Q: The target is bacterial translation initiation factor IF-1: MAKKDGAIEVEGRVIEPLPNAMFRIELENGHKVLAHISGKMRQHYIRILPEDRVVVELSPYDLSRGRIVYRYK

The starting antibody Fv, with each chain numbered sequentially, is: VH: EVQLVQSGAEVKKPGSSVKVSCKASGGTFRDDEISWVRQAPGQGLEWMGVIYPIFDKTNYAQKFQGRVTITADESTSTAYMELSSLRSEDTAVYYCARRTDKPLLFDSWGQGTLVTVSS VL: NFMLTQPHSVSESPGKTVTISCTRSSGSIDPRELQWYQQRPGSAPTTVIYEGSKRPSGVPDRFSGSIDSSSNSASLTISGLKTEDEADYYCQSFDKSTNYFVFGGGTKLTVL

Modelled complex:
Amino acid sequence: MAKKDGAIEVEGRVIEPLPNAMFRIELENGHKVLAHISGKMRQHYIRILPEDRVVVELSPYDLSRGRIVYRYK
Amino acid sequence: EVQLVQSGAEVKKPGSSVKVSCKASGGTFRDDEISWVRQAPGQGLEWMGVIYPIFDKTNYAQKFQGRVTITADESTSTAYMELSSLRSEDTAVYYCARRTDKPLLFDSWGQGTLVTVSS
Amino acid sequence: NFMLTQPHSVSESPGKTVTISCTRSSGSIDPRELQWYQQRPGSAPTTVIYEGSKRPSGVPDRFSGSIDSSSNSASLTISGLKTEDEADYYCQSFDKSTNYFVFGGGTKLTVL
């Protein structure tokens, strides 16, 4: 999987869907973040369900928020 | 309310390494972002890299990739910057700086640590 | 990658107004990414403007910041200059492609 230079990508588990197409994600260290699904994954009709394992690219503007860029099968 | 206290000045020989500490107080260290910024005598500010302790992730400026290592010890609320293969042009004041509640702003700075690399 | 270019030095008399520019070499300048710091000799930098135009608590309203998108630049304006304003001033931004923080070269302000 290709990454942007310097991007902060973390792994987590989907806890629950939230309003406005967001998801609550619990990271490996127990920290929780809010994330939208990436546009590329939306274009490929990827569904995100509770307990899915995902990779989240965190926003440099707000590290409590990010976007889901990958879902493990 | 957040304070960053750095270790004392150091004099080093070319080819050696230096490790500067930055102890944080007055916040939740784990949620902080600690950057290192240096300033050579009479020169401007130069960003070296950042650590995100909660994620154990670092990002280093290309100029320092391979020579700098930034680490954090959550139990002591202390970040470290180690610079190896020192040269005389590495003589500078090294600051740690913290981004807390305002995005992309360094709103707390350590007092600076002078590292002198004498030939 | 981009650079932030500032004049090397500026000078002006007490009571007057000075403007320090900060020009971004590539990519559009974004207020959310633009900070100004003051550094007095022997001291760490302190914030005078963040997010292009906002002042932290304790910074006098004679300090102001603005963005001019047509010239791709930011400006720090200090009116009613005081001798205590004599310092180095740095702009700082953020490179989204690398997640690097970028400083301008700095401007020495002399108050004559």

A: Every structure and binding outcome discussed here is computed rather than measured.

Q: Light T98, in CDR-L3, only grazes target D5 and G6. What does light T98N do?

A: It is computed to be about neutral, so the starting design remains the parent. Light N98 just brushes target G6. Exchanging small polar side chains probably matters little at this fringe.

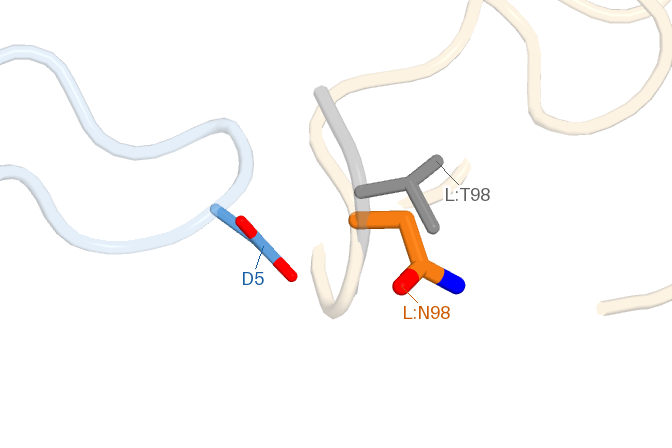
Light T98N is shown with the old side chain in gray, the new one in orange and target D5 in blue. Throughout, dashed lines are the polar contacts of just the one model drawn; the text goes by what most predictions agree on, which may be fewer bonds.

Q: Heavy R99, in CDR-H3, hydrogen-bonds to the backbone of target P60. What about heavy R99I + light T98S, which also alters that fringe position?

A: The pair is computed to be strongly unfavorable. The mutant has no reliable predicted pose. Isoleucine's side chain cannot hydrogen-bond, making heavy R99I the likelier cause, though the mutations are not separated here.

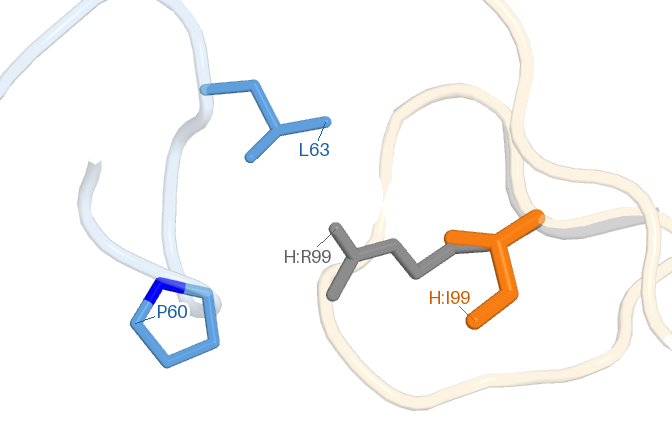
Heavy R99I is overlaid on the parent's pose near target P60 and L63.

Q: Heavy D31, in CDR-H1, has no consistent contact with the target. How does heavy D31F fare?

A: It is computed to be unfavorable, and the antibody can no longer be placed with confidence. The contacts do not explain why.

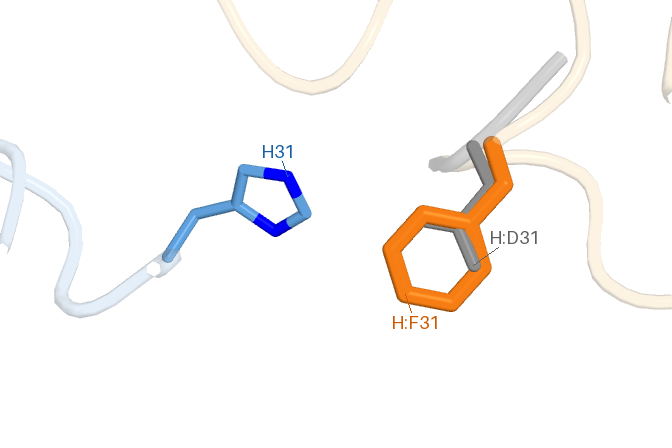
Heavy D31F is superimposed on the parent's pose beside target H31.

Q: Heavy R30 in CDR-H1 lightly touches target N29, while light F94 in CDR-L3 rests against target P60. What happens with heavy R30Q + light F94L?

A: This mutant is computed to be highly unfavorable, with no dependable pose. Aromatic rings stack well against proline, so leucine may be a poor substitute, but the lost arginine could also contribute.

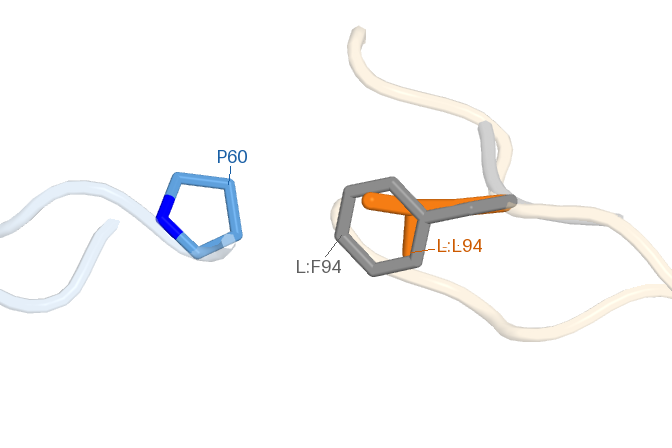
Light F94L is laid over the parent's pose with target P60.

Q: Light E33, in CDR-L1, lies against target Y61 and hydrogen-bonds to it. What about heavy R30S + light E33D, again changing the arginine near target N29?

A: Together they are computed to be strongly unfavorable, leaving the binding geometry uncertain. Aspartate keeps the charge but may be too short to reach the tyrosine. Either mutation could be responsible.

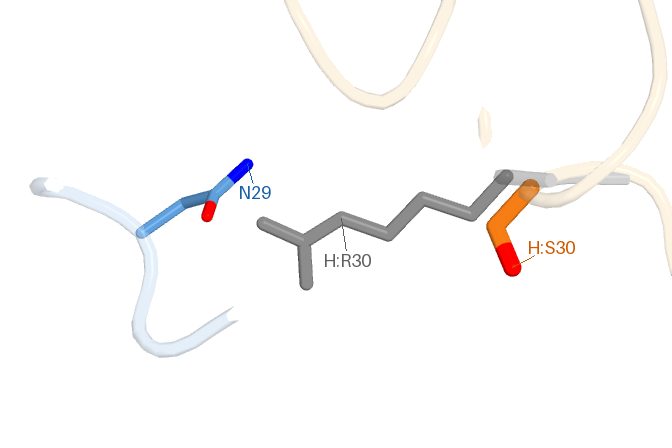
Heavy R30S is placed on the parent's pose next to target N29.

Q: Heavy F55, in CDR-H2, nestles among target V10, L27, H31, L58 and L63. How does heavy F55H + light F94W do, changing this ring and the one on target P60?

A: The combination is computed to be very unfavorable, and no trustworthy pose emerges. Histidine may be too polar for that largely hydrophobic patch, and tryptophan may be too bulky beside the proline.

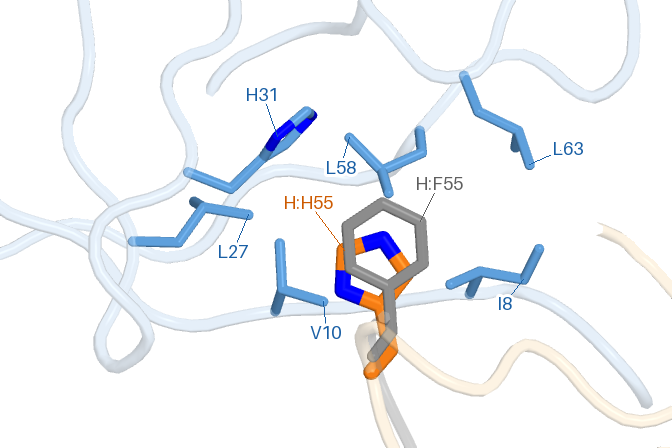
Heavy F55H is overlaid on the parent's pose among target I8, V10, L27, H31, L58 and L63.

Q: And heavy R99F alone, replacing the arginine that bonds to the target P60 backbone?

A: By itself it is computed to be strongly unfavorable, again without a reliable pose. Neither phenylalanine nor isoleucine offers a side-chain donor to a backbone carbonyl, which suggests that this position needs arginine's polar tip.

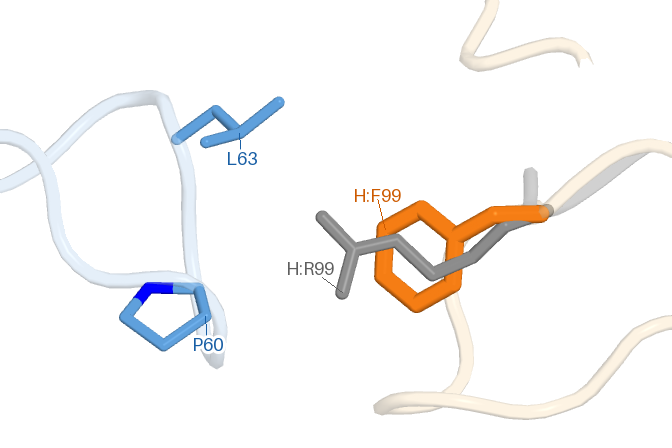
Heavy R99F is superimposed on the parent's pose near target P60 and L63.

Q: Heavy E33, in CDR-H1, sits against target L63. What comes of heavy E33V?

A: It is computed to be strongly favorable, and this mutant becomes the parent. Valine only grazes target L63, but heavy R30 gains a hydrogen bond to the target N29 backbone, and heavy F55 now reaches target I8. Removing a charge beside a hydrophobic surface plausibly lets the neighboring residues settle closer.

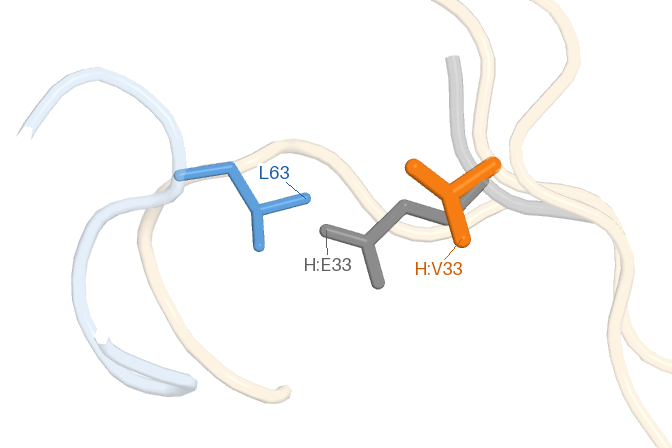
Heavy E33V is shown beside target L63.

Q: With heavy R30 now bonded to the backbone of target N29, what does heavy R30I do?

A: Relative to the new parent, it is computed to be unfavorable. Isoleucine makes no lasting target contact, and heavy L104 loses its packing against target P60. The missing hydrogen bond is a likely cause, consistent with the earlier mutants carrying the shorter glutamine or serine here.

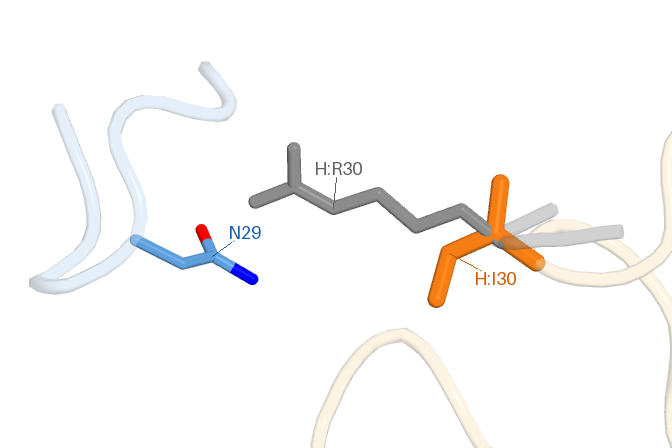
Heavy R30I appears with target N29.

Q: Heavy N59 in CDR-H2 now just skims target G6, and light R32 in CDR-L1 leans on target Y61. What about heavy N59T + light R32T?

A: That pairing is computed to be unfavorable. Heavy T59 packs against target G6 and light F94 picks up target Y61, but light T32 has no stable contact. Also gone are the heavy R30 bond to target N29, heavy F55 packing with target I8, and heavy L104 packing with target P60. The losses seem to outweigh the gains, though neither mutation can be singled out.

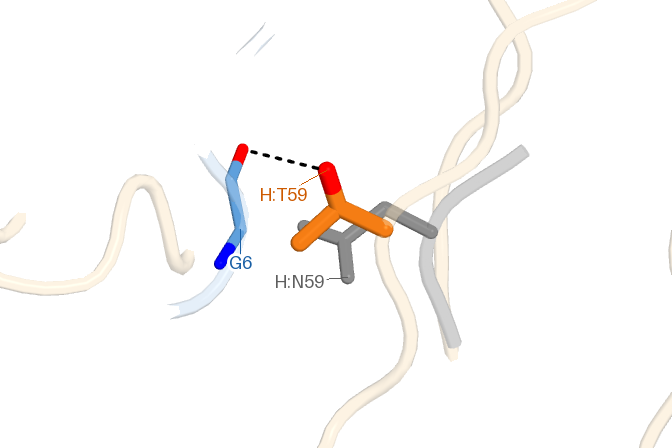
Heavy N59T is drawn next to target G6.

Q: Heavy I54 touches target H31 and bonds through its backbone to target N29, while heavy F55 fills the hydrophobic patch. How does heavy I54L + heavy F55S fare?

A: It is computed to be highly unfavorable, with no convincing placement on the target. Small, polar serine probably leaves the patch uncovered, and leucine's different branching may add to the cost.

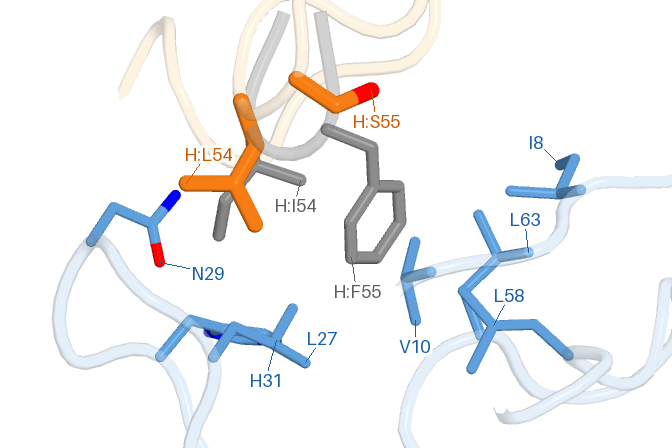
Heavy I54L + heavy F55S is overlaid on the parent's pose with target I8, V10, L27, N29, H31, L58 and L63.

Q: Light S97, in CDR-L3, has a glancing contact with target D5. What about heavy F55I + light S97E, which also replaces the ring in that patch?

A: This one is computed to be unfavorable. Heavy I55 reaches only target V10 and L58, while light E97 still grazes target D5. Heavy R30 loses its bond to target N29, and heavy L104 leaves target P60. Hydrophobicity without a broad ring seems insufficient, although placing glutamate near aspartate could also hurt.

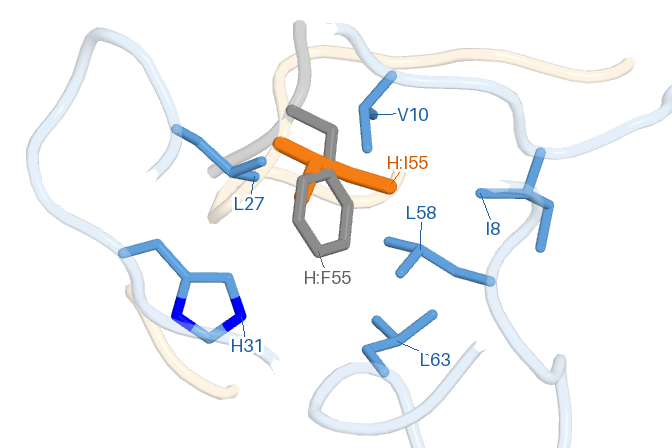
Heavy F55I is shown among target I8, V10, L27, H31, L58 and L63.

Q: In the parent, heavy P103 in CDR-H3 has no persistent contact, and light N99 in CDR-L3 touches target G6 and bonds to its backbone. What does heavy P103G + light N99H do?

A: The pair is computed to be favorable and joins heavy E33V in the parent. Heavy G103 forms a backbone-to-backbone hydrogen bond with target Y61. Light H99 keeps the bond to target G6 and packs against target G6, A7 and P60, although heavy L104 loses that proline. Glycine supplies flexibility and the amide hydrogen proline lacks, while histidine offers a wider surface. Either or both may account for the gain.

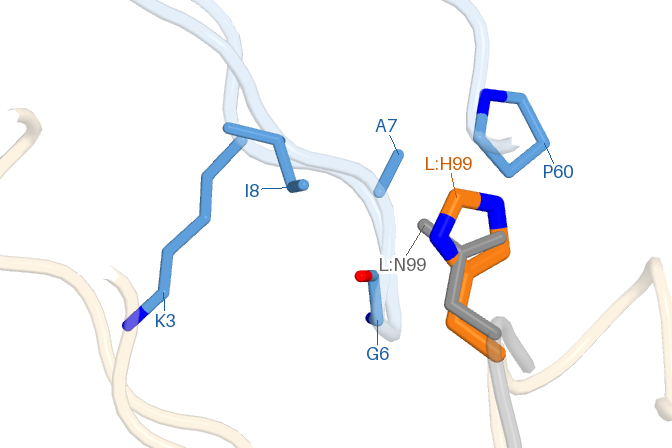
Light N99H appears with target K3, G6, A7, I8 and P60.

Q: Light E33 still packs against target Y61 and hydrogen-bonds to it. How about light E33Y?

A: The swap is computed to be unfavorable. Light Y33 keeps the packing but loses the bond, and light E51 now touches and bonds to target Y61. Heavy K57 and D101 lose their bonds to the backbones of target E9 and L63, respectively, though heavy D101 also escapes the like charge of target D62. The larger ring probably shifts the interface.

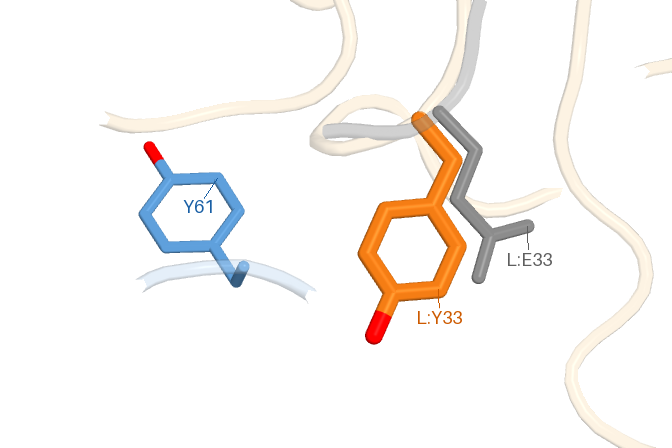
Light E33Y is drawn beside target Y61.

Q: Heavy G103 bonds to the target Y61 backbone, and heavy L104 rests on the same residue. What happens with heavy G103P + heavy L104P?

A: They are computed to be strongly unfavorable, so the parent stays. Heavy P103 makes no consistent contact, while heavy P104 still meets target Y61. Heavy N59 gains packing with target G6, but light H99 loses its bond there and its contact with target P60. Adjacent prolines lack backbone donors and may stiffen the loop in an unsuitable shape; their separate effects are unknown.

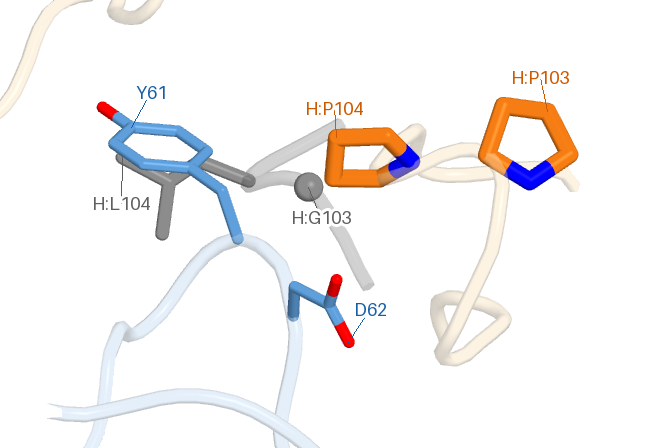
Heavy G103P + heavy L104P is shown near target Y61 and D62, with the parent laid onto the mutant's pose.

Q: Which design ranks highest overall?

A: It is heavy E33V + heavy P103G + light N99H, computed to be far more favorable than the start, with a confidently predicted interface. Its sequence is: VH: EVQLVQSGAEVKKPGSSVKVSCKASGGTFRDDVISWVRQAPGQGLEWMGVIYPIFDKTNYAQKFQGRVTITADESTSTAYMELSSLRSEDTAVYYCARRTDKGLLFDSWGQGTLVTVSS VL: NFMLTQPHSVSESPGKTVTISCTRSSGSIDPRELQWYQQRPGSAPTTVIYEGSKRPSGVPDRFSGSIDSSSNSASLTISGLKTEDEADYYCQSFDKSTHYFVFGGGTKLTVL

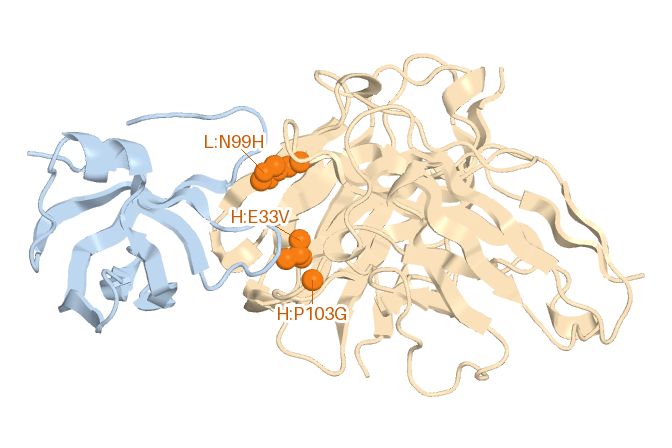
The final complex shows the target in pale blue, the binder in pale orange and the side chains that differ from the start as orange spheres.

Q: What does this target want from a binder?

A: The predictions favor a broad, nonpolar ring at heavy 55, covering target I8, V10, L27, H31, L58 and L63, with heavy Y52 alongside. At heavy 33, near target L63, they prefer small, uncharged valine to glutamate.

They also favor hydrogen bonds to the target's backbone: arginines at heavy 30 and 99 for target N29 and P60, and, supported only as a pair, glycine at heavy 103 and histidine at light 99 for target Y61 and G6. Light E33 bonds to target Y61, flanked by light R32 and heavy L104, while light F94 covers target P60.

They argue against hydrophobic replacements for those heavy-chain arginines, tyrosine at light 33 and phenylalanine at heavy 31. Judging from combined mutations, smaller or polar residues at heavy 55 and consecutive prolines at heavy 103 and 104 are also best avoided.